Interviewer: The target is an ArsR family transcriptional regulator from Chryseolinea.

Target sequence: MNFENLITNDRRRKIFDAVMSQPGPFTIKQILSSAPDEGFNYYMVRELLQALTYRGFLTEESIRTNKAKGGRPTTLYILSKASR

Starting nanobody, numbered sequentially along the chain: QVQLVESGGGLVQAGGSLRLSCAASGSSFSIYGMGWYRQAPGKQRELVAAINIRDKTYYADSVKGRFTLSRDNAKNTVYLQMNSLKPEDTAVYYCNVFNGGKYWGQGTQVTVSS

Folding the sequences together gives this model.
């Protein structure tokens, strides 16, 4: 599956490069922290990650922190398939 | 399609060890990531460990340092080595391949007595 048509501008290219540089499974906060000077916001990153997930390149998993009190689960993203 | 068979569960005393196996047919683990999950009675299924296509791993905080995930691509099998087991590790354990499908087998029961 080809994802090149998702990379429609320089900012998406930089987000994509940050995603592909992650050493293992990652969160959106980790992407934001990896390139703080690039002007990414949470929603830009999430939009691209959701598109990559739909295309099968990422898997989303909901994980819970060990905090006893409420809080939303965190989404973990995992590179899940190679290009064929 | 993908067929997954979990094995290696059993009854063990706290502090003991077990090694779970997940054998896949039809698909190679070398081109997909995978995850081990567990579900205790009355609880939601949770991701315990995962390995991505670059062989990098994730572990839930509750098992980090005690569980080790490994892959044998020649046998199309992944393993979950579980050490220092605790009663709270008691659950049915499932594996799944990250290929877009959500196929759950019967799992393998792990019971840790105190």
């Amino acid at each position: 599956m080809n994802f090149e048509n998702l990379i429609t501008n320089d900012r998406r290219r930089k987000i994509f490069d940050a995603v592909m540089s992650q050493p293992g499974p990652f969160t959106i906060k980790q992407i934001l922290s990896s390139a703080p000077d690039e002007g990414f916001n949470y929603y830009m990153v999430r939009e691209l990650l959701q598109a990559l997930t739909y295309r099968g390149f990422l898997t989303e998993e909901s994980i819970r922190t060990n905090k006893a009190k409420g809080g939303r689960p965190t989404t973990l993203y995992i590179l899940s398939k190679a290009s064929r | 399609q993908v067929q997954l068979v979990e094995s290696g569960g059993g009854l063990v005393q706290a502090g003991g060890s077990l090694r779970l196996s997940c054998a896949a047919s039809g698909s190679s683990f070398s081109i997909y990531g995978m995850g081990w999950y567990r579900q205790a009675p009355g609880k939601q299924r949770e991701l315990v460990a995962a390995i991505n296509i670059r062989d990098k791993t994730y572990y839930a905080d509750s098992v980090k340092g005690r569980f080790t995930l490994s892959r044998d691509n020649a046998k199309n099998t992944v393993y979950l080595q579980m050490n220092s087991l605790k009663p709270e590790d008691t659950a049915v354990y499932y594996c799944n391949v990250f290929n877009g499908g959500k196929y759950w087998g019967q799992g393998t029961q792990v019971t840790v007595s105190s």

Designer: The complexes are computer models, so every structure and binding outcome here is predicted rather than measured.

Interviewer: Does a mutant with Y32D and N52S hold onto the target as well as the starting design, our parent?

Designer: No, its predicted hold is far weaker. In the parent, Tyr32 in CDR1 rests against the target's Lys81, and Asn52 in CDR2 against its Leu79. Both replacements are smaller, and the mutant has no reliable docking position. Lost packing is a plausible cause, but this pair cannot separate the mutations.

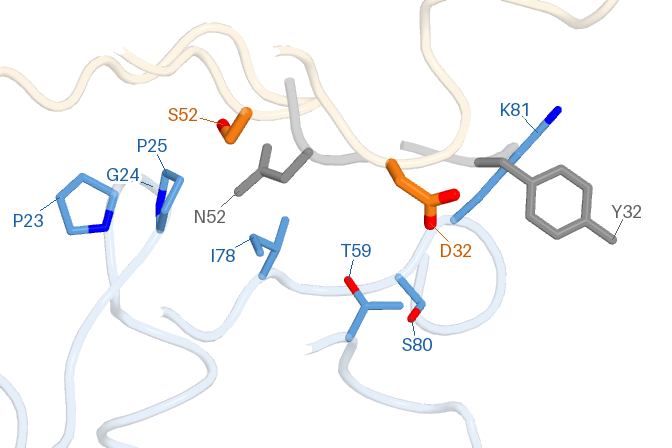
Y32D and N52S near the target's Pro25, Ser80 and Lys81, with old side chains gray, new ones orange and target residues blue. Dashes in these pictures mark polar contacts in a single prediction; the discussion ignores those that don't recur across predictions.

Interviewer: Could Y58R weaken the interaction?

Designer: Yes, it is predicted to weaken it greatly. Tyr58 in CDR2 lies against the target's Pro25, Ile63 and Leu76, and with arginine the model finds no convincing complex. That patch is nonpolar, so it probably suits a flat ring better than a flexible, charged chain.

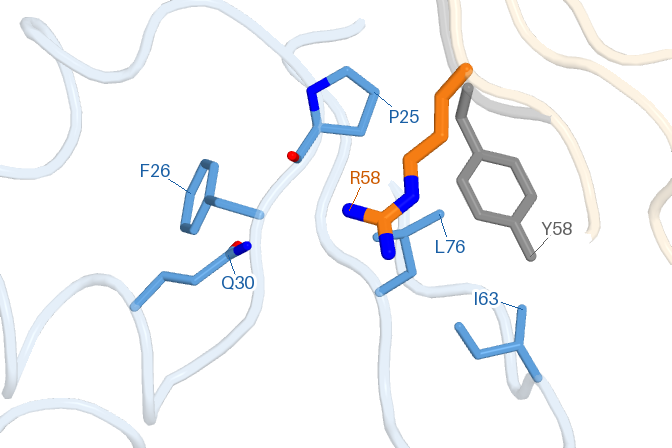
Y58R overlaid on the parent's pose, beside the target's Pro25, Ile63 and Leu76.

Interviewer: Following Y32L and R54I, how does the binder compare with the parent?

Designer: It is expected to bind far worse. The mutations remove the ring against the target's Lys81 and a CDR2 arginine that hydrogen-bonds to the target's Met20 backbone and leans on Leu79. With no trustworthy model of the bound mutant, I cannot say which matters more.

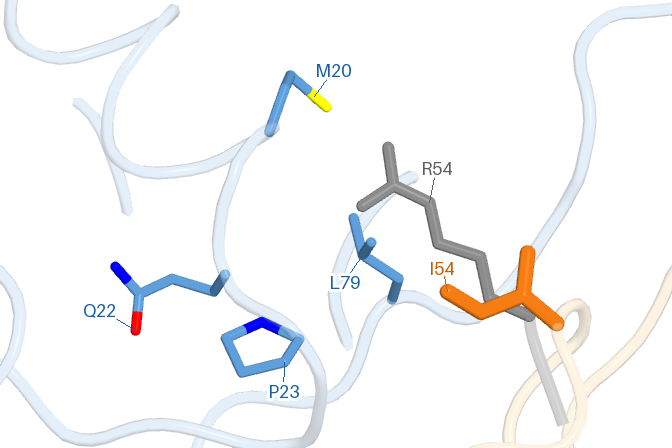
R54I overlaid on the parent's pose, near the target's Met20 and Leu79.

Interviewer: Does G33W with Y58K outperform the parent?

Designer: No, it underperforms badly in the prediction, and its placement is uncertain. Gly33 in CDR1 makes a backbone-to-backbone hydrogen bond with the target's Ser80, where tryptophan may be too bulky. Lysine at 58 again brings charge to the nonpolar patch. Either could be responsible.

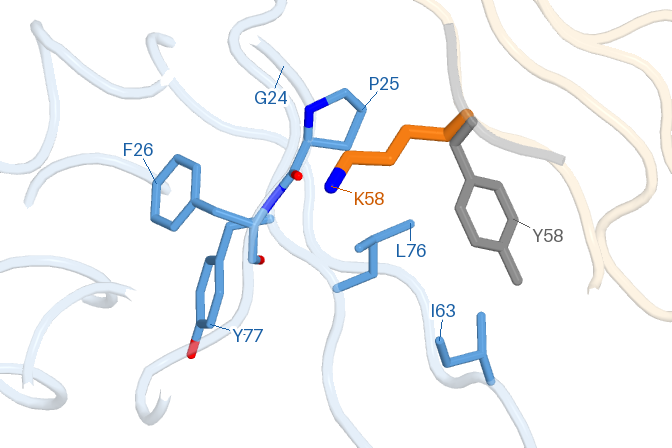
Y58K overlaid on the parent's pose, facing the target's Pro25, Ile63 and Leu76.

Interviewer: Would F98L make a stronger or weaker binder?

Designer: Much weaker, by prediction. Phe98 in CDR3 covers the target's Thr59, Ile78 and Ser80, and the leucine mutant never settles into a clear pose. Leucine is hydrophobic too, so this parent may depend on the ring's broader surface.

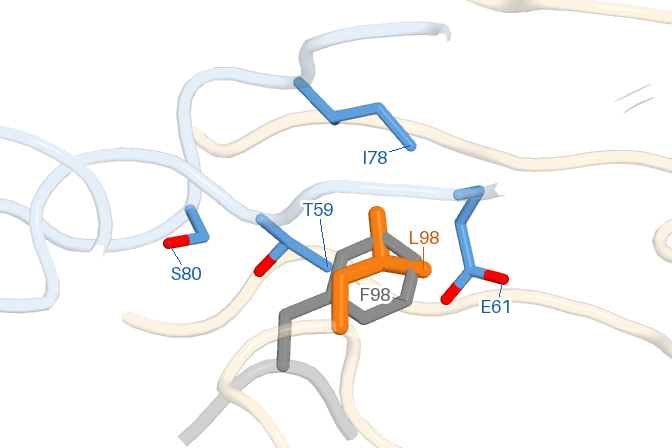
F98L overlaid on the parent's pose, by the target's Thr59, Ile78 and Ser80.

Interviewer: Does the G33D mutant keep its grip?

Designer: No, its modeled grip is far poorer, with no dependable binding arrangement. Gly33 sits right against the target's backbone at Ser80. I suspect an aspartate is costly there, since a charge must shed water to enter so close a contact.

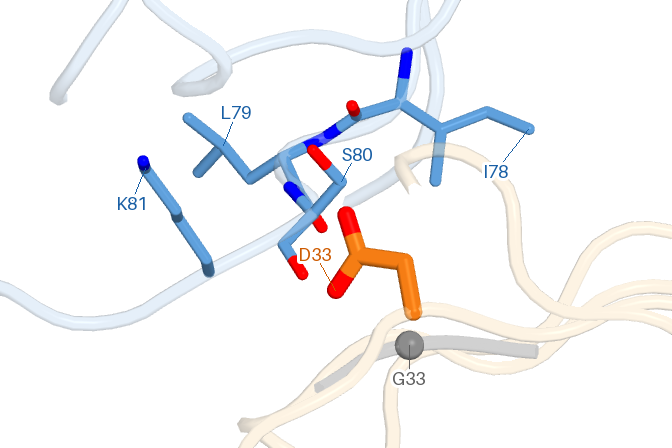
G33D overlaid on the parent's pose, next to the target's Leu79 and Ser80.

Interviewer: Could R54L weaken binding?

Designer: Unlikely; predicted binding stays about the same. Leucine keeps the contact with the target's Leu79 but loses the hydrogen bond to Met20. The backbone bond between the binder's Gly33 and the target's Ser80 also disappears. Neither bond seems essential, and nonpolar contact may be enough at 54. With no gain, the parent stays.

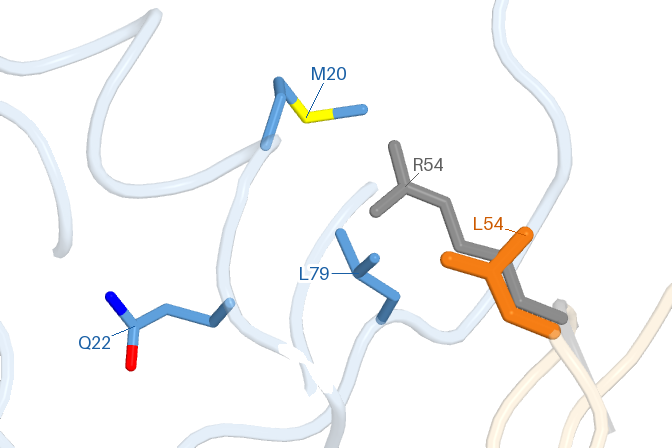
R54L beside the target's Met20, Gln22 and Leu79.

Interviewer: How does N52F with Y58T compare?

Designer: Its computed binding is far worse, and no credible pose emerges. Phenylalanine adds bulk where Asn52 meets the target's Leu79, while threonine removes the ring over Pro25, Ile63 and Leu76. Crowding at one site and a gap at the other are both possible.

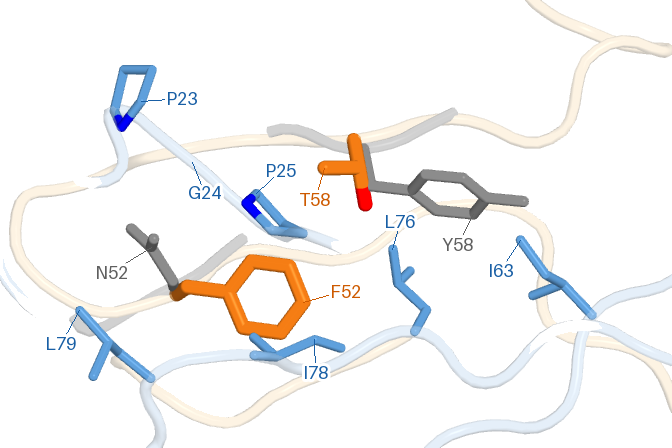
N52F and Y58T overlaid on the parent's pose, near the target's Pro25, Ile63, Leu76 and Leu79.

Interviewer: Does I31V with R54S beat the parent?

Designer: No, it is predicted to fall far short, with no well-defined complex. Ile31 in CDR1 only grazes the target around Ser80 and Lys81, whereas Arg54 lies against Leu79. Serine may be too short to preserve that contact as leucine does, though its effect isn't isolated.

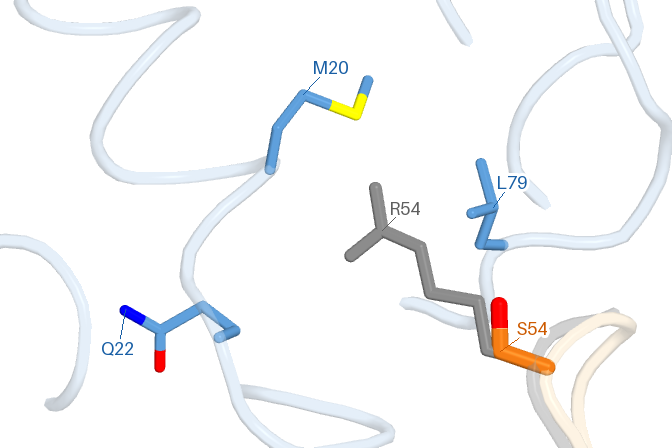
R54S near the target's Met20, Gln22 and Leu79.

Interviewer: Is N52S alone stronger or weaker?

Designer: Far weaker in the model, which cannot place it reliably. Serine is polar like asparagine but shorter, and may not reach the target's Leu79. This mutation could therefore account for the first mutant's result, leaving the effect of Y32D unknown.

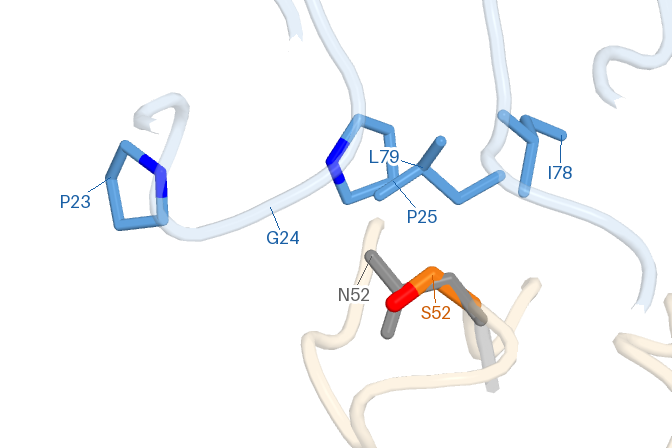
N52S overlaid on the parent's pose, near the target's Pro25, Ile78 and Leu79.

Interviewer: Does the N52W mutant hold on as well as the parent?

Designer: No, it is expected to hold far less well, and its docking is unresolved. Tryptophan offers the target's Leu79 more nonpolar surface, but may not fit. Since both shrinking and enlarging Asn52 hurt, I infer a site with narrow demands on size and shape.

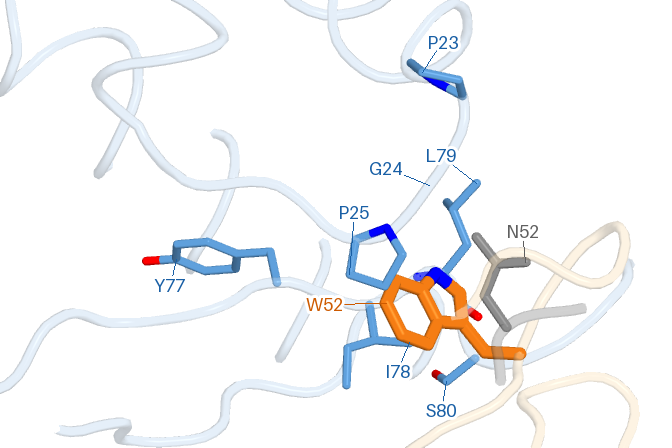
N52W overlaid on the parent's pose, among the target's Pro25, Ile78 and Leu79.

Interviewer: Could N52W together with Y58F weaken the interaction?

Designer: Yes, severely, according to the prediction, and again the pose is unclear. Phenylalanine retains a ring for the target's Pro25, Ile63 and Leu76, dropping only the hydroxyl. But N52W already does comparable damage alone, so we learn little about Y58F.

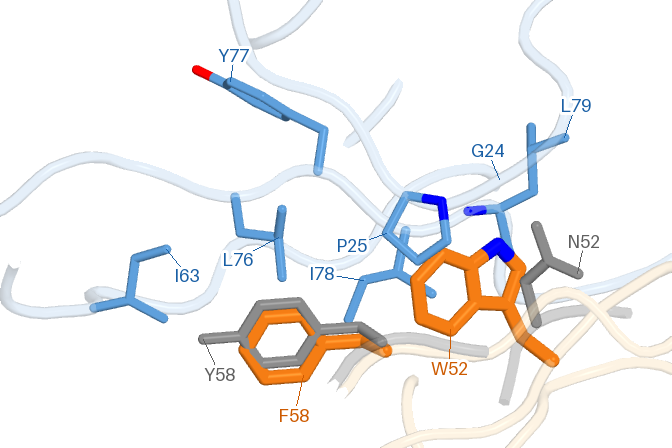
N52W and Y58F overlaid on the parent's pose, by the target's Pro25, Ile63, Leu76 and Leu79.

Interviewer: Following G33P, how does binding compare?

Designer: It is predicted to be better. Proline has no backbone NH to donate, and the hydrogen bond with the target's Ser80 gives way to packing against that residue. The binder's Asn52 gains contact with the target's Pro25. Its Phe98 leaves Ser80, meets Glu61 and forms a backbone hydrogen bond to Thr59.

Compact and uncharged, proline may fit where aspartate or tryptophan would not, and it may also stiffen the loop. This mutant becomes the parent.

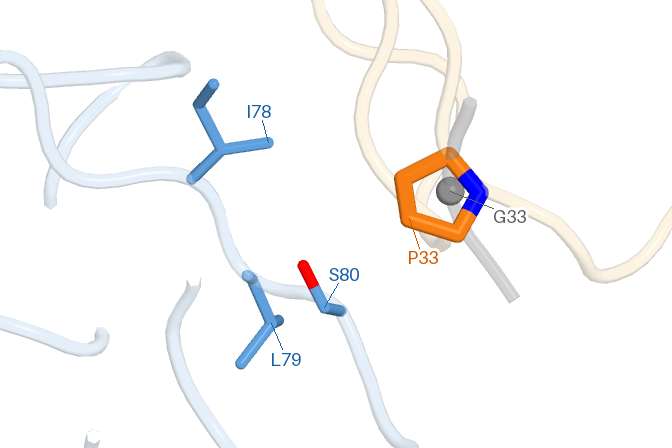
G33P beside the target's Ile78, Leu79 and Ser80.

Interviewer: Does adding K56G and Y58W outperform that parent?

Designer: Yes, it outperforms it in the model. Lys56 in CDR2 presses against the target's Pro23 and Gly24, while glycine only skims that loop. Trp58 meets the same Pro25, Ile63 and Leu76 as tyrosine. The larger ring may cover them better, or glycine may let the loops settle together; neither mutation can take the credit alone. Both join G33P in the new parent.

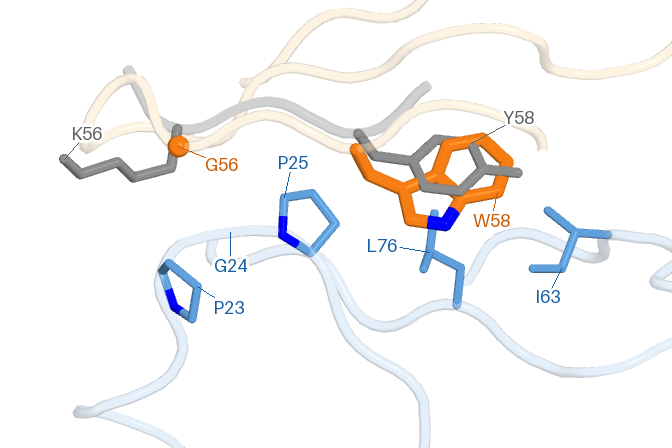
K56G and Y58W near the target's Pro23, Gly24, Pro25, Ile63 and Leu76.

Interviewer: Would I31N be stronger or weaker?

Designer: Neither; predicted binding is comparable. Isoleucine and asparagine both just brush the target's Ser80, so polarity probably matters little at this edge of the interface. The parent keeps Ile31.

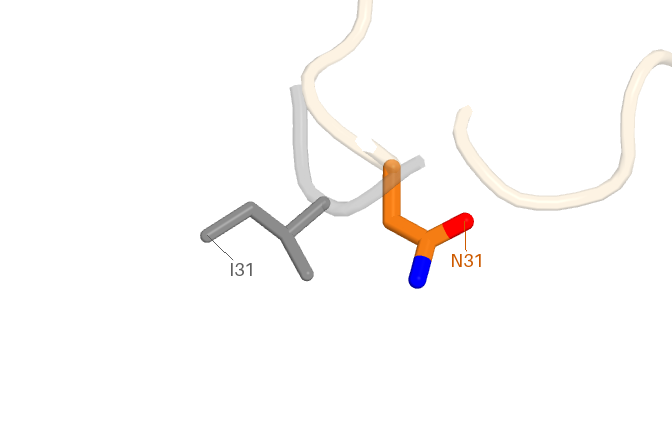
I31N, with no target residue close enough to be drawn.

Interviewer: Does a mutant with G56N and T57L hold on as well?

Designer: No, its computed hold is weaker. Asn56 restores packing against the target's Pro23 and Gly24, while its CDR2 neighbor at 57 makes only glancing contact with that loop, before and after. Elsewhere, the binder's Tyr37 gains packing against the target's Glu61, and its Asn99 touches Ser80 and hydrogen-bonds to that residue's backbone. The binder's Ile53 loses the target's Ala82.

With so much gained, the contacts don't explain the decline. Losing glycine's backbone freedom is one possibility. Neither mutation is kept.

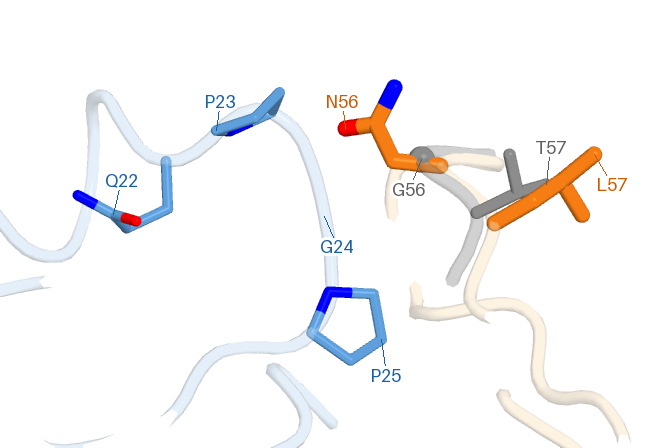
G56N and T57L alongside the target's Pro23, Gly24 and Pro25.

Interviewer: Could I31G weaken the interaction?

Designer: Unlikely; it should stay similar in the model. The faint touch on the target's Ser80 goes, and glycine makes no consistent contact. Like I31N, this suggests the side chain contributes little. The parent is unchanged.

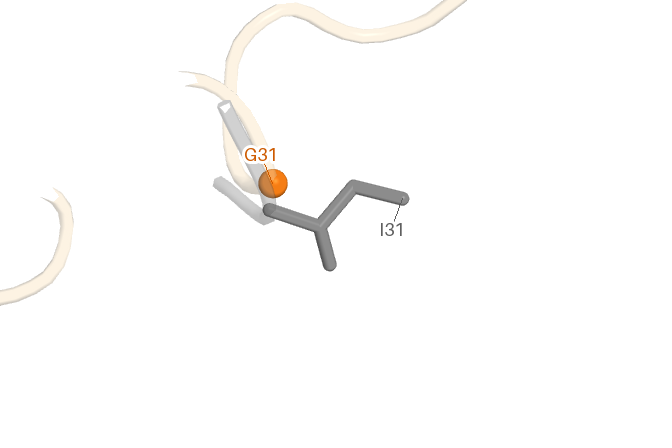
I31G, with no target residue near enough to appear.

Interviewer: Following F98L and G100P, how does the binder compare?

Designer: It is predicted to bind comparably, so the parent stays. Leu98 keeps contact with the target's Glu61 and Ile78, and trades packing against Thr59 for a backbone hydrogen bond to it. Pro100, also in CDR3, brushes Thr59, where glycine has no lasting contact.

F98L is very damaging in the starting design, so its effect evidently depends on context. Pro100 may compensate, or the mutations already in the parent may make the ring less necessary.

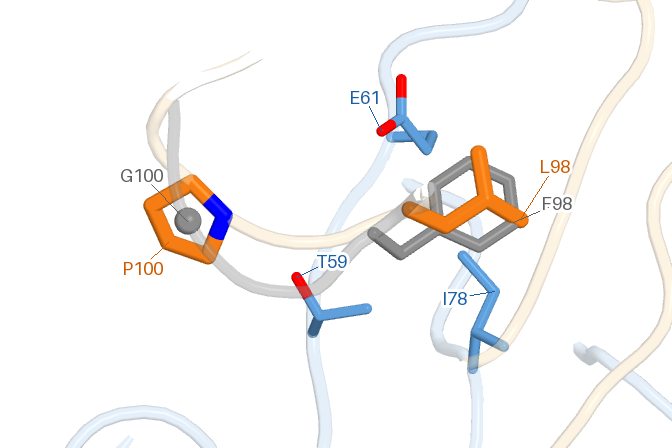
F98L and G100P by the target's Thr59, Glu61 and Ile78.

Interviewer: Which design is best overall?

Designer: The one carrying G33P, K56G and Y58W. It is predicted to bind far better than the starting design, with a confidently modeled interface.

Its sequence: QVQLVESGGGLVQAGGSLRLSCAASGSSFSIYPMGWYRQAPGKQRELVAAINIRDGTWYADSVKGRFTLSRDNAKNTVYLQMNSLKPEDTAVYYCNVFNGGKYWGQGTQVTVSS

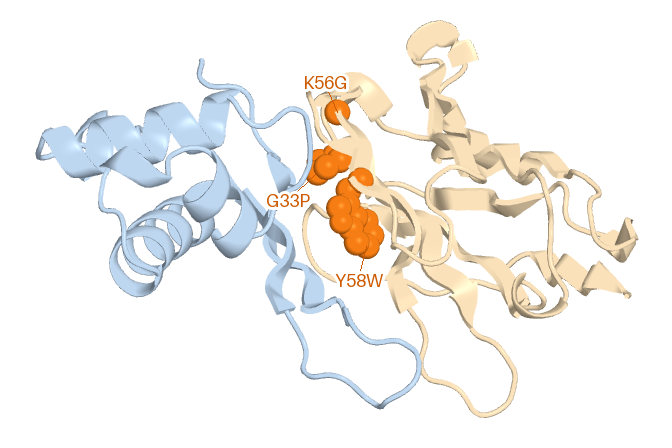
The final complex, with the target pale blue, the binder pale orange and side chains that differ from the start as orange spheres.

Interviewer: What does this target want from a binder?

Designer: The predictions favor close, largely nonpolar packing. That means a large aromatic at binder position 58 over the target's Pro25, Ile63 and Leu76, with tryptophan accompanied by glycine at 56. They favor proline at 33 against the target's Ser80, and asparagine at 52 against Pro25 and Leu79. Position 54 takes arginine or leucine against Leu79. Position 98 suits a hydrophobic residue over Ile78, with phenylalanine the safer choice.

Other contacts appear in the final model but are untested by mutation. The binder's Ile53 pairs its backbone with the target's Leu79 and lies along the stretch to Ala82, while its Leu47 meets Ile63. The target's Glu61 takes a hydrogen bond from the binder's Tyr37 and a salt bridge from its Lys102, and the binder's Gln44 hydrogen-bonds to the target's Arg64.

The predictions argue against arginine at 58, aspartate at 33, and shrinking or greatly enlarging Asn52. Position 31 offers little, and extra contacts alone do not ensure better predicted binding.